The target is a MarR-family DNA-binding transcriptional regulator from Thermomonosporaceae: MDDAGAPLEPRELRAWMAFLAAGHLIEHEVERQLKRDGGLSHPEFEVLLRLSAAEGERMRMSDLAREVMVSKSRLTYQVTQLERAGLVKRTACESDRRSVWAELTDAGTAALAAVRPGHREVVREVLIEVLTPEEIDLLGDALSRVAGRLRER

The starting binder is a 123-residue nanobody, numbered sequentially rather than by an antibody scheme: EVQLVESGGRLVRTGGSLRLSCAASGFTPGLYPMGWFRQAPGKEREVVAAIDVLYEDATHASFVKGRFTISRDNAKNTVYLQMNSLKPEDTAVYYCAASRGFGFTKVEDYDYWGQGTQVTVSS

A model of the two together, with the target as the first chain:
Amino acid sequence: MDDAGAPLEPRELRAWMAFLAAGHLIEHEVERQLKRDGGLSHPEFEVLLRLSAAEGERMRMSDLAREVMVSKSRLTYQVTQLERAGLVKRTACESDRRSVWAELTDAGTAALAAVRPGHREVVREVLIEVLTPEEIDLLGDALSRVAGRLRER
Amino acid sequence: EVQLVESGGRLVRTGGSLRLSCAASGFTPGLYPMGWFRQAPGKEREVVAAIDVLYEDATHASFVKGRFTISRDNAKNTVYLQMNSLKPEDTAVYYCAASRGFGFTKVEDYDYWGQGTQVTVSS
């Protein structure tokens, strides 16, 4: 039965509000670490990470936006900031003049390397150590289902 | 379309070495968890090694730890399995696989599979 007009049950609302709060607080702690260790915002780190893993350490802007799951305009802002900082450069795509490559620079590689050890430790401290092994498994399973459904849309 | 093509499987003597390659097309393997699996006749497919995206950390099954090494070459869109000190019990079809999700240690976590390459270790 479709209950489109019904309010969320108390246990459902609690879970939603906790998810949002934990997400915002964790994001803040991660960003503090990224700024301290590499001068990076979280979105900038996400961009550098994808570029470092890509063939040639570059991606078309459209592909990169898809991989970091943001709009092209938001990505353009982030890449512009990274380019101003010397961590990324943009070049025209030879095979498609309407496309632009975003490419990782040596400085970008160094910035990413500087933040990775601390990033692992923050994730451990703010999330993993707070949970039991069973809770970690349940969280991973539940959130993976949610993400999977949304990626199919 | 996503394709994974394994190569390098062959007959080798006990104690020998072999390097398997997995060429990826239709996606960027550096952006997804990748793994090597094996299946001997009459046995279930089992994880041999996997490599994560975020930290590029490798996980190896205990039965191959110290002998096999998974690695990734993003420039070539290729994942490798270096196999040293081979034993007859390593005889199996070896599969390369990629996960679209976040899990990478279990067969169920993997969505794309290669056709497999046969490794045979003679005594």

The site is mostly helical. The binder's CDR1 lies against target Arg50, Ala53, Ala54 and Glu67, while CDR2 reaches the target's nonpolar Phe45 and Leu49 and its polar His119 and Arg120. In CDR3, Phe102 rests on target Ser144 and Ala147. All structures and outcomes here are computed predictions, untested by experiment. Each candidate is built on the reference, the best design so far.

## Candidate 1: Y55Q

Y55Q replaces a CDR2 tyrosine that hydrogen-bonds to target His119 and lies against both it and Arg120. The predicted affinity trails that of the reference by a wide margin. No reliable pose emerges. Glutamine can still hydrogen-bond, so the ring's shape and reach probably matter.

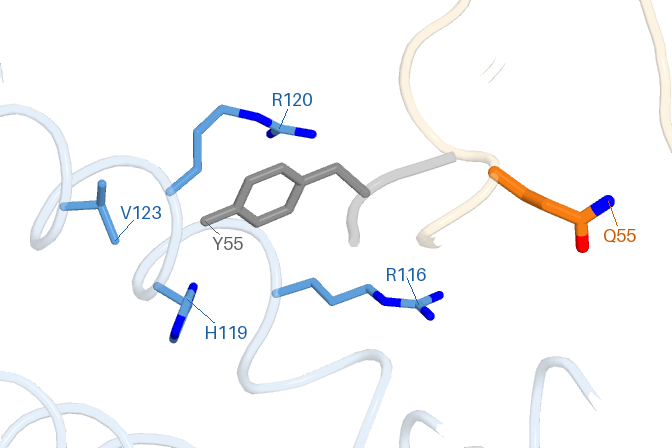
Y55Q laid onto the earlier pose, with the old side chain gray, the new one orange, and target Arg116, His119, Arg120 and Val123 blue. The close-ups each come from a single predicted structure, whose polar contacts are dashed; the text goes by what most predictions agree on, which may be fewer bonds.

## Candidate 2: G101D

G101D puts an acid in place of a CDR3 glycine with no stable target contact. It would seem to leave predicted affinity lower. The binder cannot be placed confidently, so contacts offer no explanation, though the loop may need glycine's flexibility.

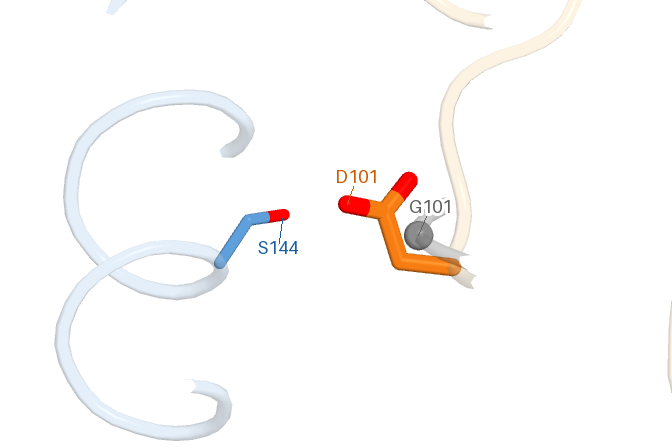
G101D beside target Ser144.

## Candidate 3: L54A

L54A shortens the CDR2 leucine that sits on target Phe45 and Leu49. Should it be made, recognition is expected to deteriorate sharply. The pose becomes uncertain, plausibly because a methyl group cannot cover this hydrophobic patch.

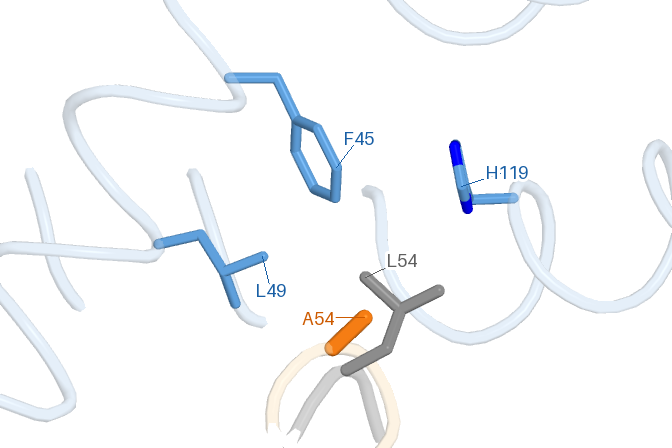
L54A with target Phe45, Leu49 and His119.

## Candidate 4: T28W, G30S

T28W and G30S enlarge two CDR1 residues: Thr28 rests on target Ala54, and Gly30 grazes target Ala53. For this variant, predicted affinity rises, and it becomes the reference.

Trp28 finds no steady partner, and Ser30 only brushes target Arg50, Ala53 and Glu67. Binder Leu31 trades target Ala53 and Glu67 for Leu49, while target Arg116 gains contact with binder Glu56 and a hydrogen bond to the binder's Val53 backbone. The benefit may come from this resettling, and neither substitution can be credited alone.

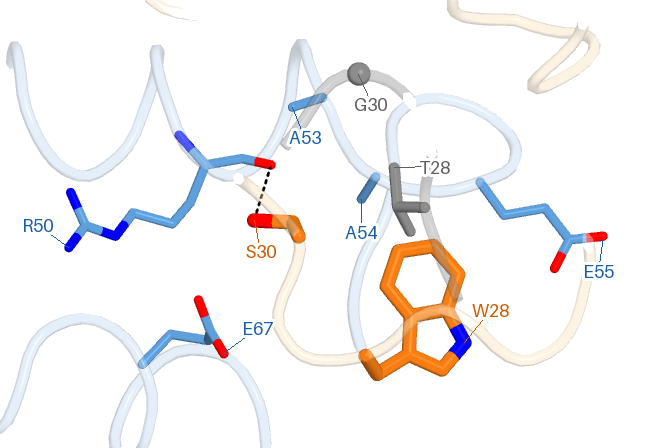
T28W and G30S near target Arg50, Ala53, Ala54 and Glu67, with the old binder laid onto the new pose.

## Candidate 5: P29K, Y55D

P29K and Y55D place charges where Pro29 skims target Glu67 and Tyr55 engages target Arg116, His119 and Arg120. Predicted binding is far down against the reference, with no dependable pose. Loss of the tyrosine is the likely cause, given Y55Q, although Lys29 may contribute.

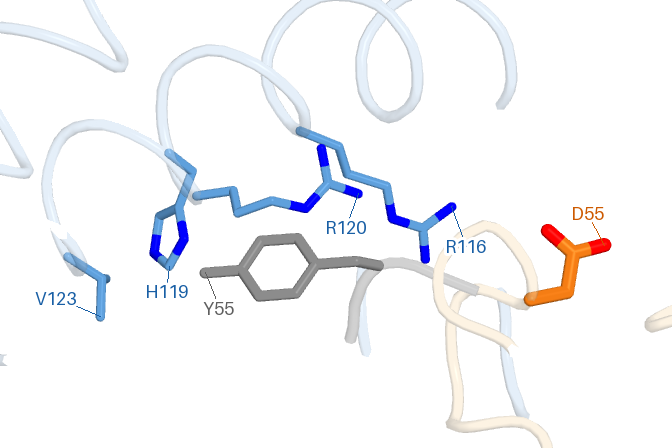
Y55D laid onto the earlier pose, by target Arg116, His119 and Arg120.

## Candidate 6: L54I

L54I moves the branch point of a residue that touches target Leu49 and hydrogen-bonds through its backbone to target Arg116. Engineered into the reference, it roughly preserves predicted binding and is not adopted. Isoleucine keeps both contacts, suggesting that a similarly sized aliphatic group suffices.

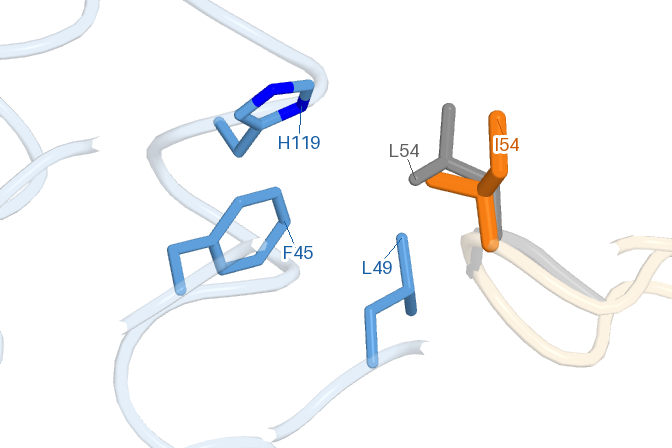
L54I with target Phe45, Leu49 and His119.

## Candidate 7: W28Y, L54I

W28Y alters the unengaged Trp28, while L54I again changes the leucine on target Leu49. The computed affinity about equals that of the reference, which stands. Tyr28 meets target Met59 and Asp63, but Ile54 loses target Leu49, and binder Val53 loses its backbone bond to target Arg116. Gains and losses may cancel.

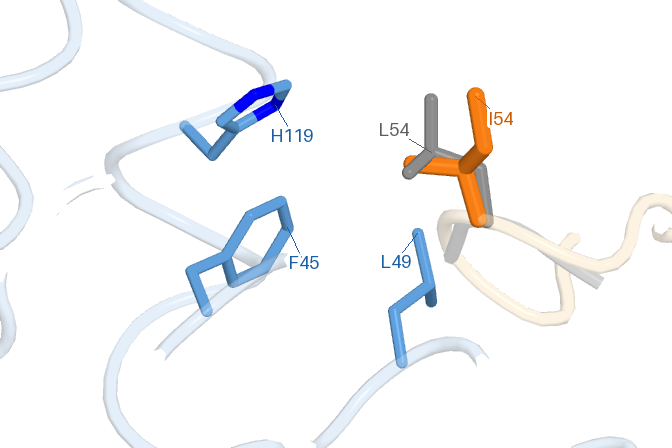
L54I in this candidate, with target Phe45, Leu49 and His119.

## Candidate 8: P29G

P29G removes the rigid CDR1 proline that lightly touches target Glu67. It would seem to leave modelled affinity higher, and it joins the reference. Gly29 only grazes target Ala54, Met59 and Glu67. Binder Leu54 gains target His119, while framework Ala75 loses a backbone hydrogen bond with target Gly56. A freer CDR1 may let CDR2 seat better.

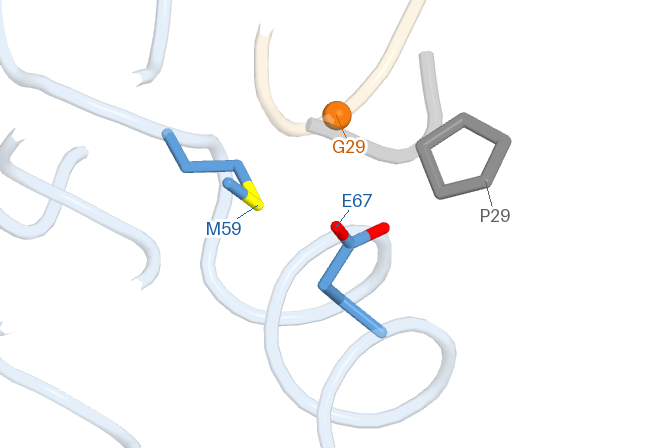
P29G near target Met59 and Glu67.

## Candidate 9: F27R, V53F, E56D

F27R, V53F and E56D span two loops. Phe27 brushes target Glu55, Val53 rests on target Ala53, and Glu56 forms a salt bridge with target Arg116. Should all three be made, recognition is predicted to deteriorate.

Arg27 has no stable partner, Phe53 shifts to target Leu49, and Asp56 scarcely reaches target Arg116. Binder Trp28 and Ser30 also lose packing. The shorter acid's broken salt bridge is a plausible cause, but it is not isolated.

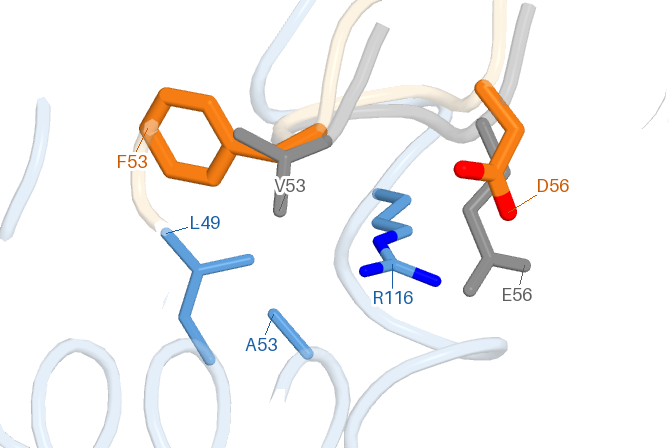
V53F and E56D with target Leu49, Ala53 and Arg116.

## Candidate 10: L31I

L31I reshapes a CDR1 leucine in glancing contact with target Ala53. For this variant, predicted affinity falls. Ile31 settles against target Leu49 and Arg50, but binder Ser30 comes off target Arg50 and Ala53. Branching nearer the backbone may displace this neighbor.

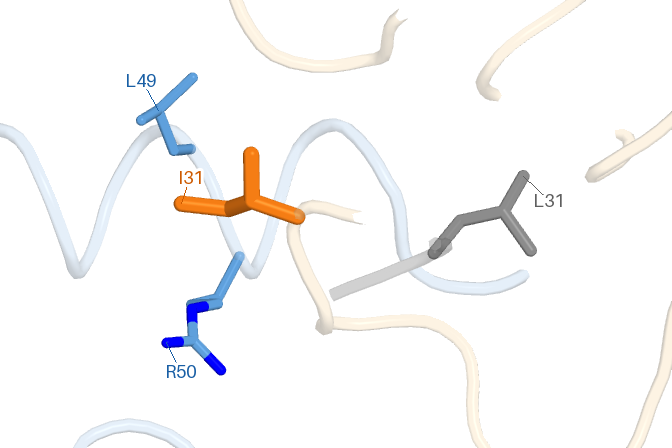
L31I by target Leu49 and Arg50, with the old binder laid onto the new pose.

## Candidate 11: L54Y, Y55W

L54Y and Y55W add bulk where Leu54 covers target Phe45, Leu49 and His119, and Tyr55 hydrogen-bonds to that histidine. Computed binding is down against the reference.

Both new rings keep the old packing. Tyr54 takes over the histidine bond, while Trp55 bonds to the backbone of target Arg116 and reaches target Val123. Framework Asn74 and Asn77, however, lose target Ser52 and Glu55, so the larger rings may tilt the binder.

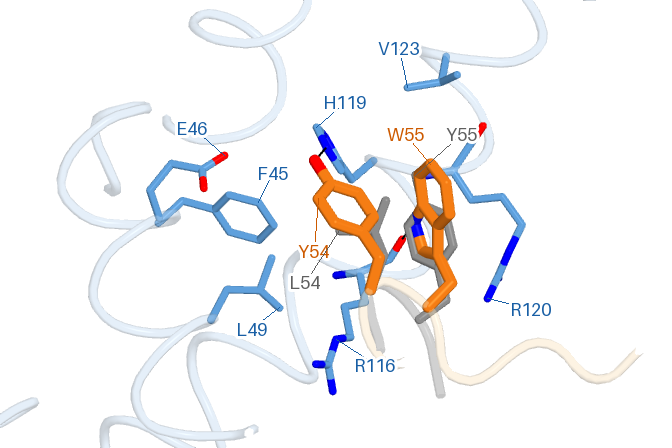
L54Y and Y55W among target Phe45, Leu49, Arg116, His119, Arg120 and Val123.

## Candidate 12: D111S

D111S removes a CDR3 charge with no persistent target contact. Engineered into the reference, it leaves predicted binding about level and is not kept. Ser111 is equally unengaged. Binder Trp28 and Ser30 lose packing here too, which cautions against blaming those losses for other outcomes.

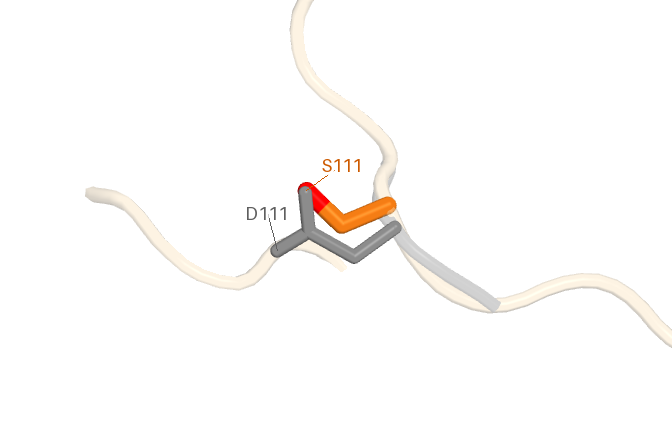
D111S, with no target residue close enough to draw.

## Candidate 13: W28V, Y55Q, F102Y

W28V, Y55Q and F102Y affect every CDR: Trp28 lies on target Asp63, Tyr55 on target Arg116, His119 and Arg120, and Phe102 on target Ser144 and Ala147. The predicted affinity trails far behind that of the reference, and no credible pose results. Y55Q was very costly alone, so the other two cannot be judged.

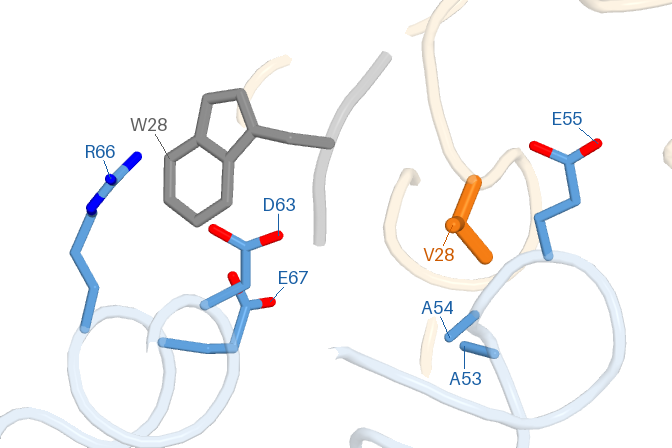
W28V laid onto the earlier pose, near target Asp63, Arg66 and Glu67.

## Candidate 14: L54Q

L54Q puts an amide where leucine meets target Phe45, Leu49 and His119. It would seem to leave predicted affinity lower. Gln54 retains target Leu49 and the backbone bond to target Arg116 but loses both rings. A polar tip probably suits this patch poorly.

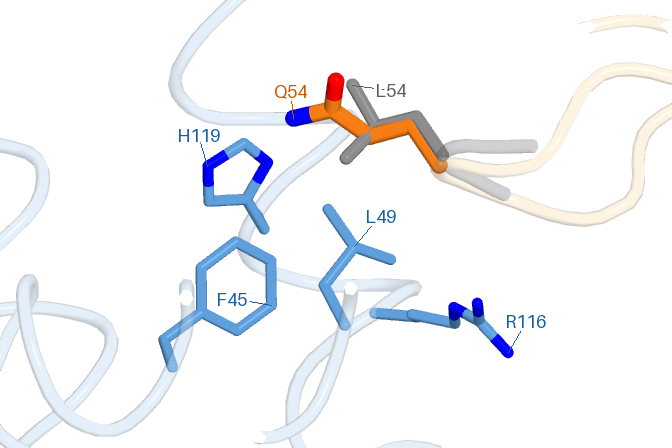
L54Q with target Phe45, Leu49, Arg116 and His119.

## Candidate 15: D57E

D57E lengthens the CDR2 acid paired with target Arg120. Should it be made, recognition is expected to deteriorate greatly. The salt bridge survives, but the surroundings shift: binder Leu54 trades target His119 for Arg50, Tyr55 loses target Arg116, and CDR1 contacts rearrange. The extra methylene may push CDR2 out of register, though contacts only partly explain so large a drop.

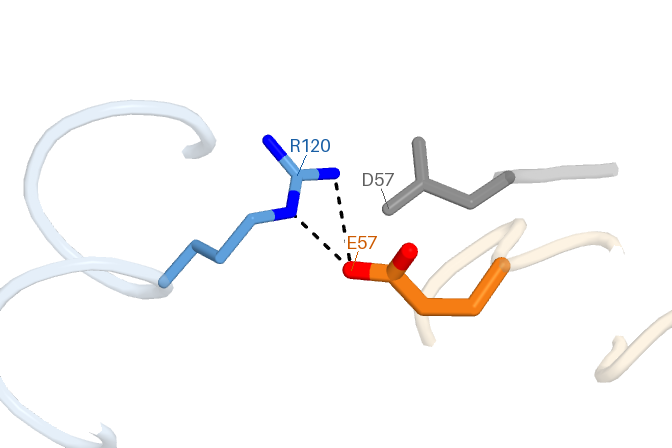
D57E beside target Arg120.

## Candidate 16: G29A, Y55W

G29A and Y55W enlarge Gly29, which skims target Ala54, Met59 and Glu67, and Tyr55, the partner of target His119. For this variant, predicted affinity falls steeply, leaving no trustworthy pose. Both candidates carrying Trp55 fare worse, which casts suspicion on it, but neither tests it alone.

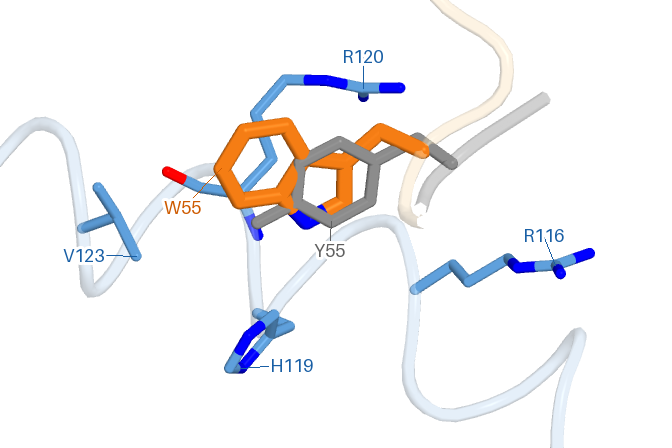
Y55W with target Arg116, His119, Arg120 and Val123.

## Candidate 17: P33A, V53H, L54I

P33A, V53H and L54I replace an unengaged CDR1 proline, the valine on target Ala53, and the leucine on target Phe45, Leu49 and His119. Predicted binding is up against the reference, and all three are kept.

His53 lies against target Ser52 and Ala53, hydrogen-bonding to both backbones and the serine hydroxyl, while its own backbone bonds to target Arg116. Ile54 keeps only target Leu49 and Arg116, and Ala33 stays unengaged. CDR1 gains contacts with target Ala54 and Glu67, as framework Asn74 and Asn77 lose target Ser52 and Glu55. Since L54I was neutral earlier, the histidine's polar network is a likely contributor, but P33A may help by relaxing CDR1.

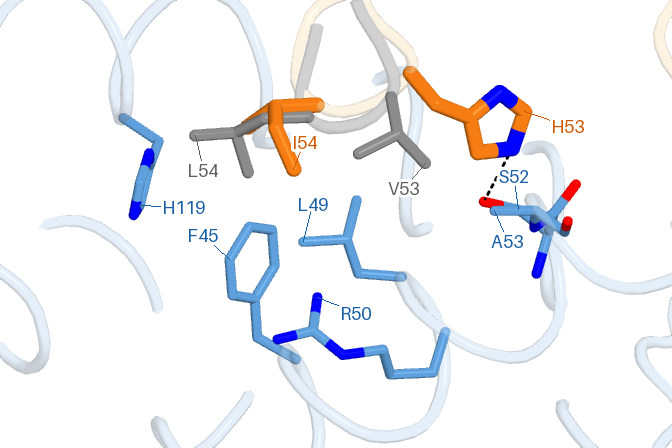
V53H and L54I with target Phe45, Leu49, Ser52, Ala53 and His119.

## The resulting design

Candidate 17 is the best overall, carrying T28W, P29G, G30S, P33A, V53H and L54I: EVQLVESGGRLVRTGGSLRLSCAASGFWGSLYAMGWFRQAPGKEREVVAAIDHIYEDATHASFVKGRFTISRDNAKNTVYLQMNSLKPEDTAVYYCAASRGFGFTKVEDYDYWGQGTQVTVSS

Its predicted binding is far better than the starting design's, with moderate confidence in the modelled interface.

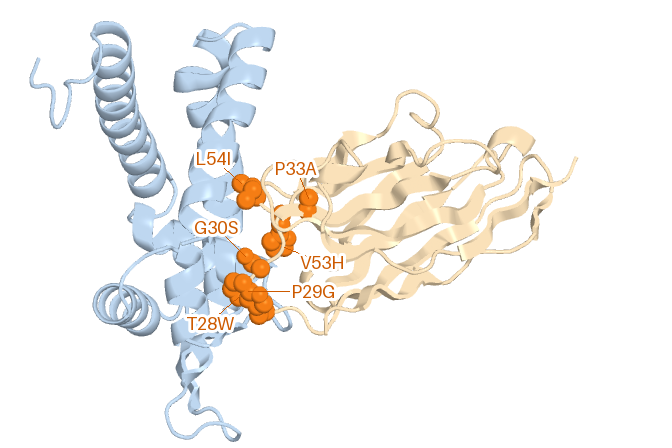
The final complex, with the target pale blue, the binder pale orange and the substituted side chains as orange spheres.

The predictions favor an interface carried by CDR2. They prefer leucine or isoleucine at binder position 54 against target Leu49, tyrosine at 55 against target His119, and the short acid aspartate at 57 for target Arg120. Binder His53 facing target Ser52 and binder Glu56 facing target Arg116 also look favorable, though neither is tested alone.

In CDR1, they favor glycine over proline at 29, together with Trp28 and Ser30 near target Glu67. CDR3 adds a salt bridge from Arg100 to that same glutamate and sets Phe102 on target Ser144 and Ala147, but the value of these contacts remains unresolved.

The predictions argue against replacing binder Tyr55, making position 54 small or polar, lengthening Asp57, or enlarging 54 and 55 together. They also disfavor isoleucine at 31 and aspartate at 101.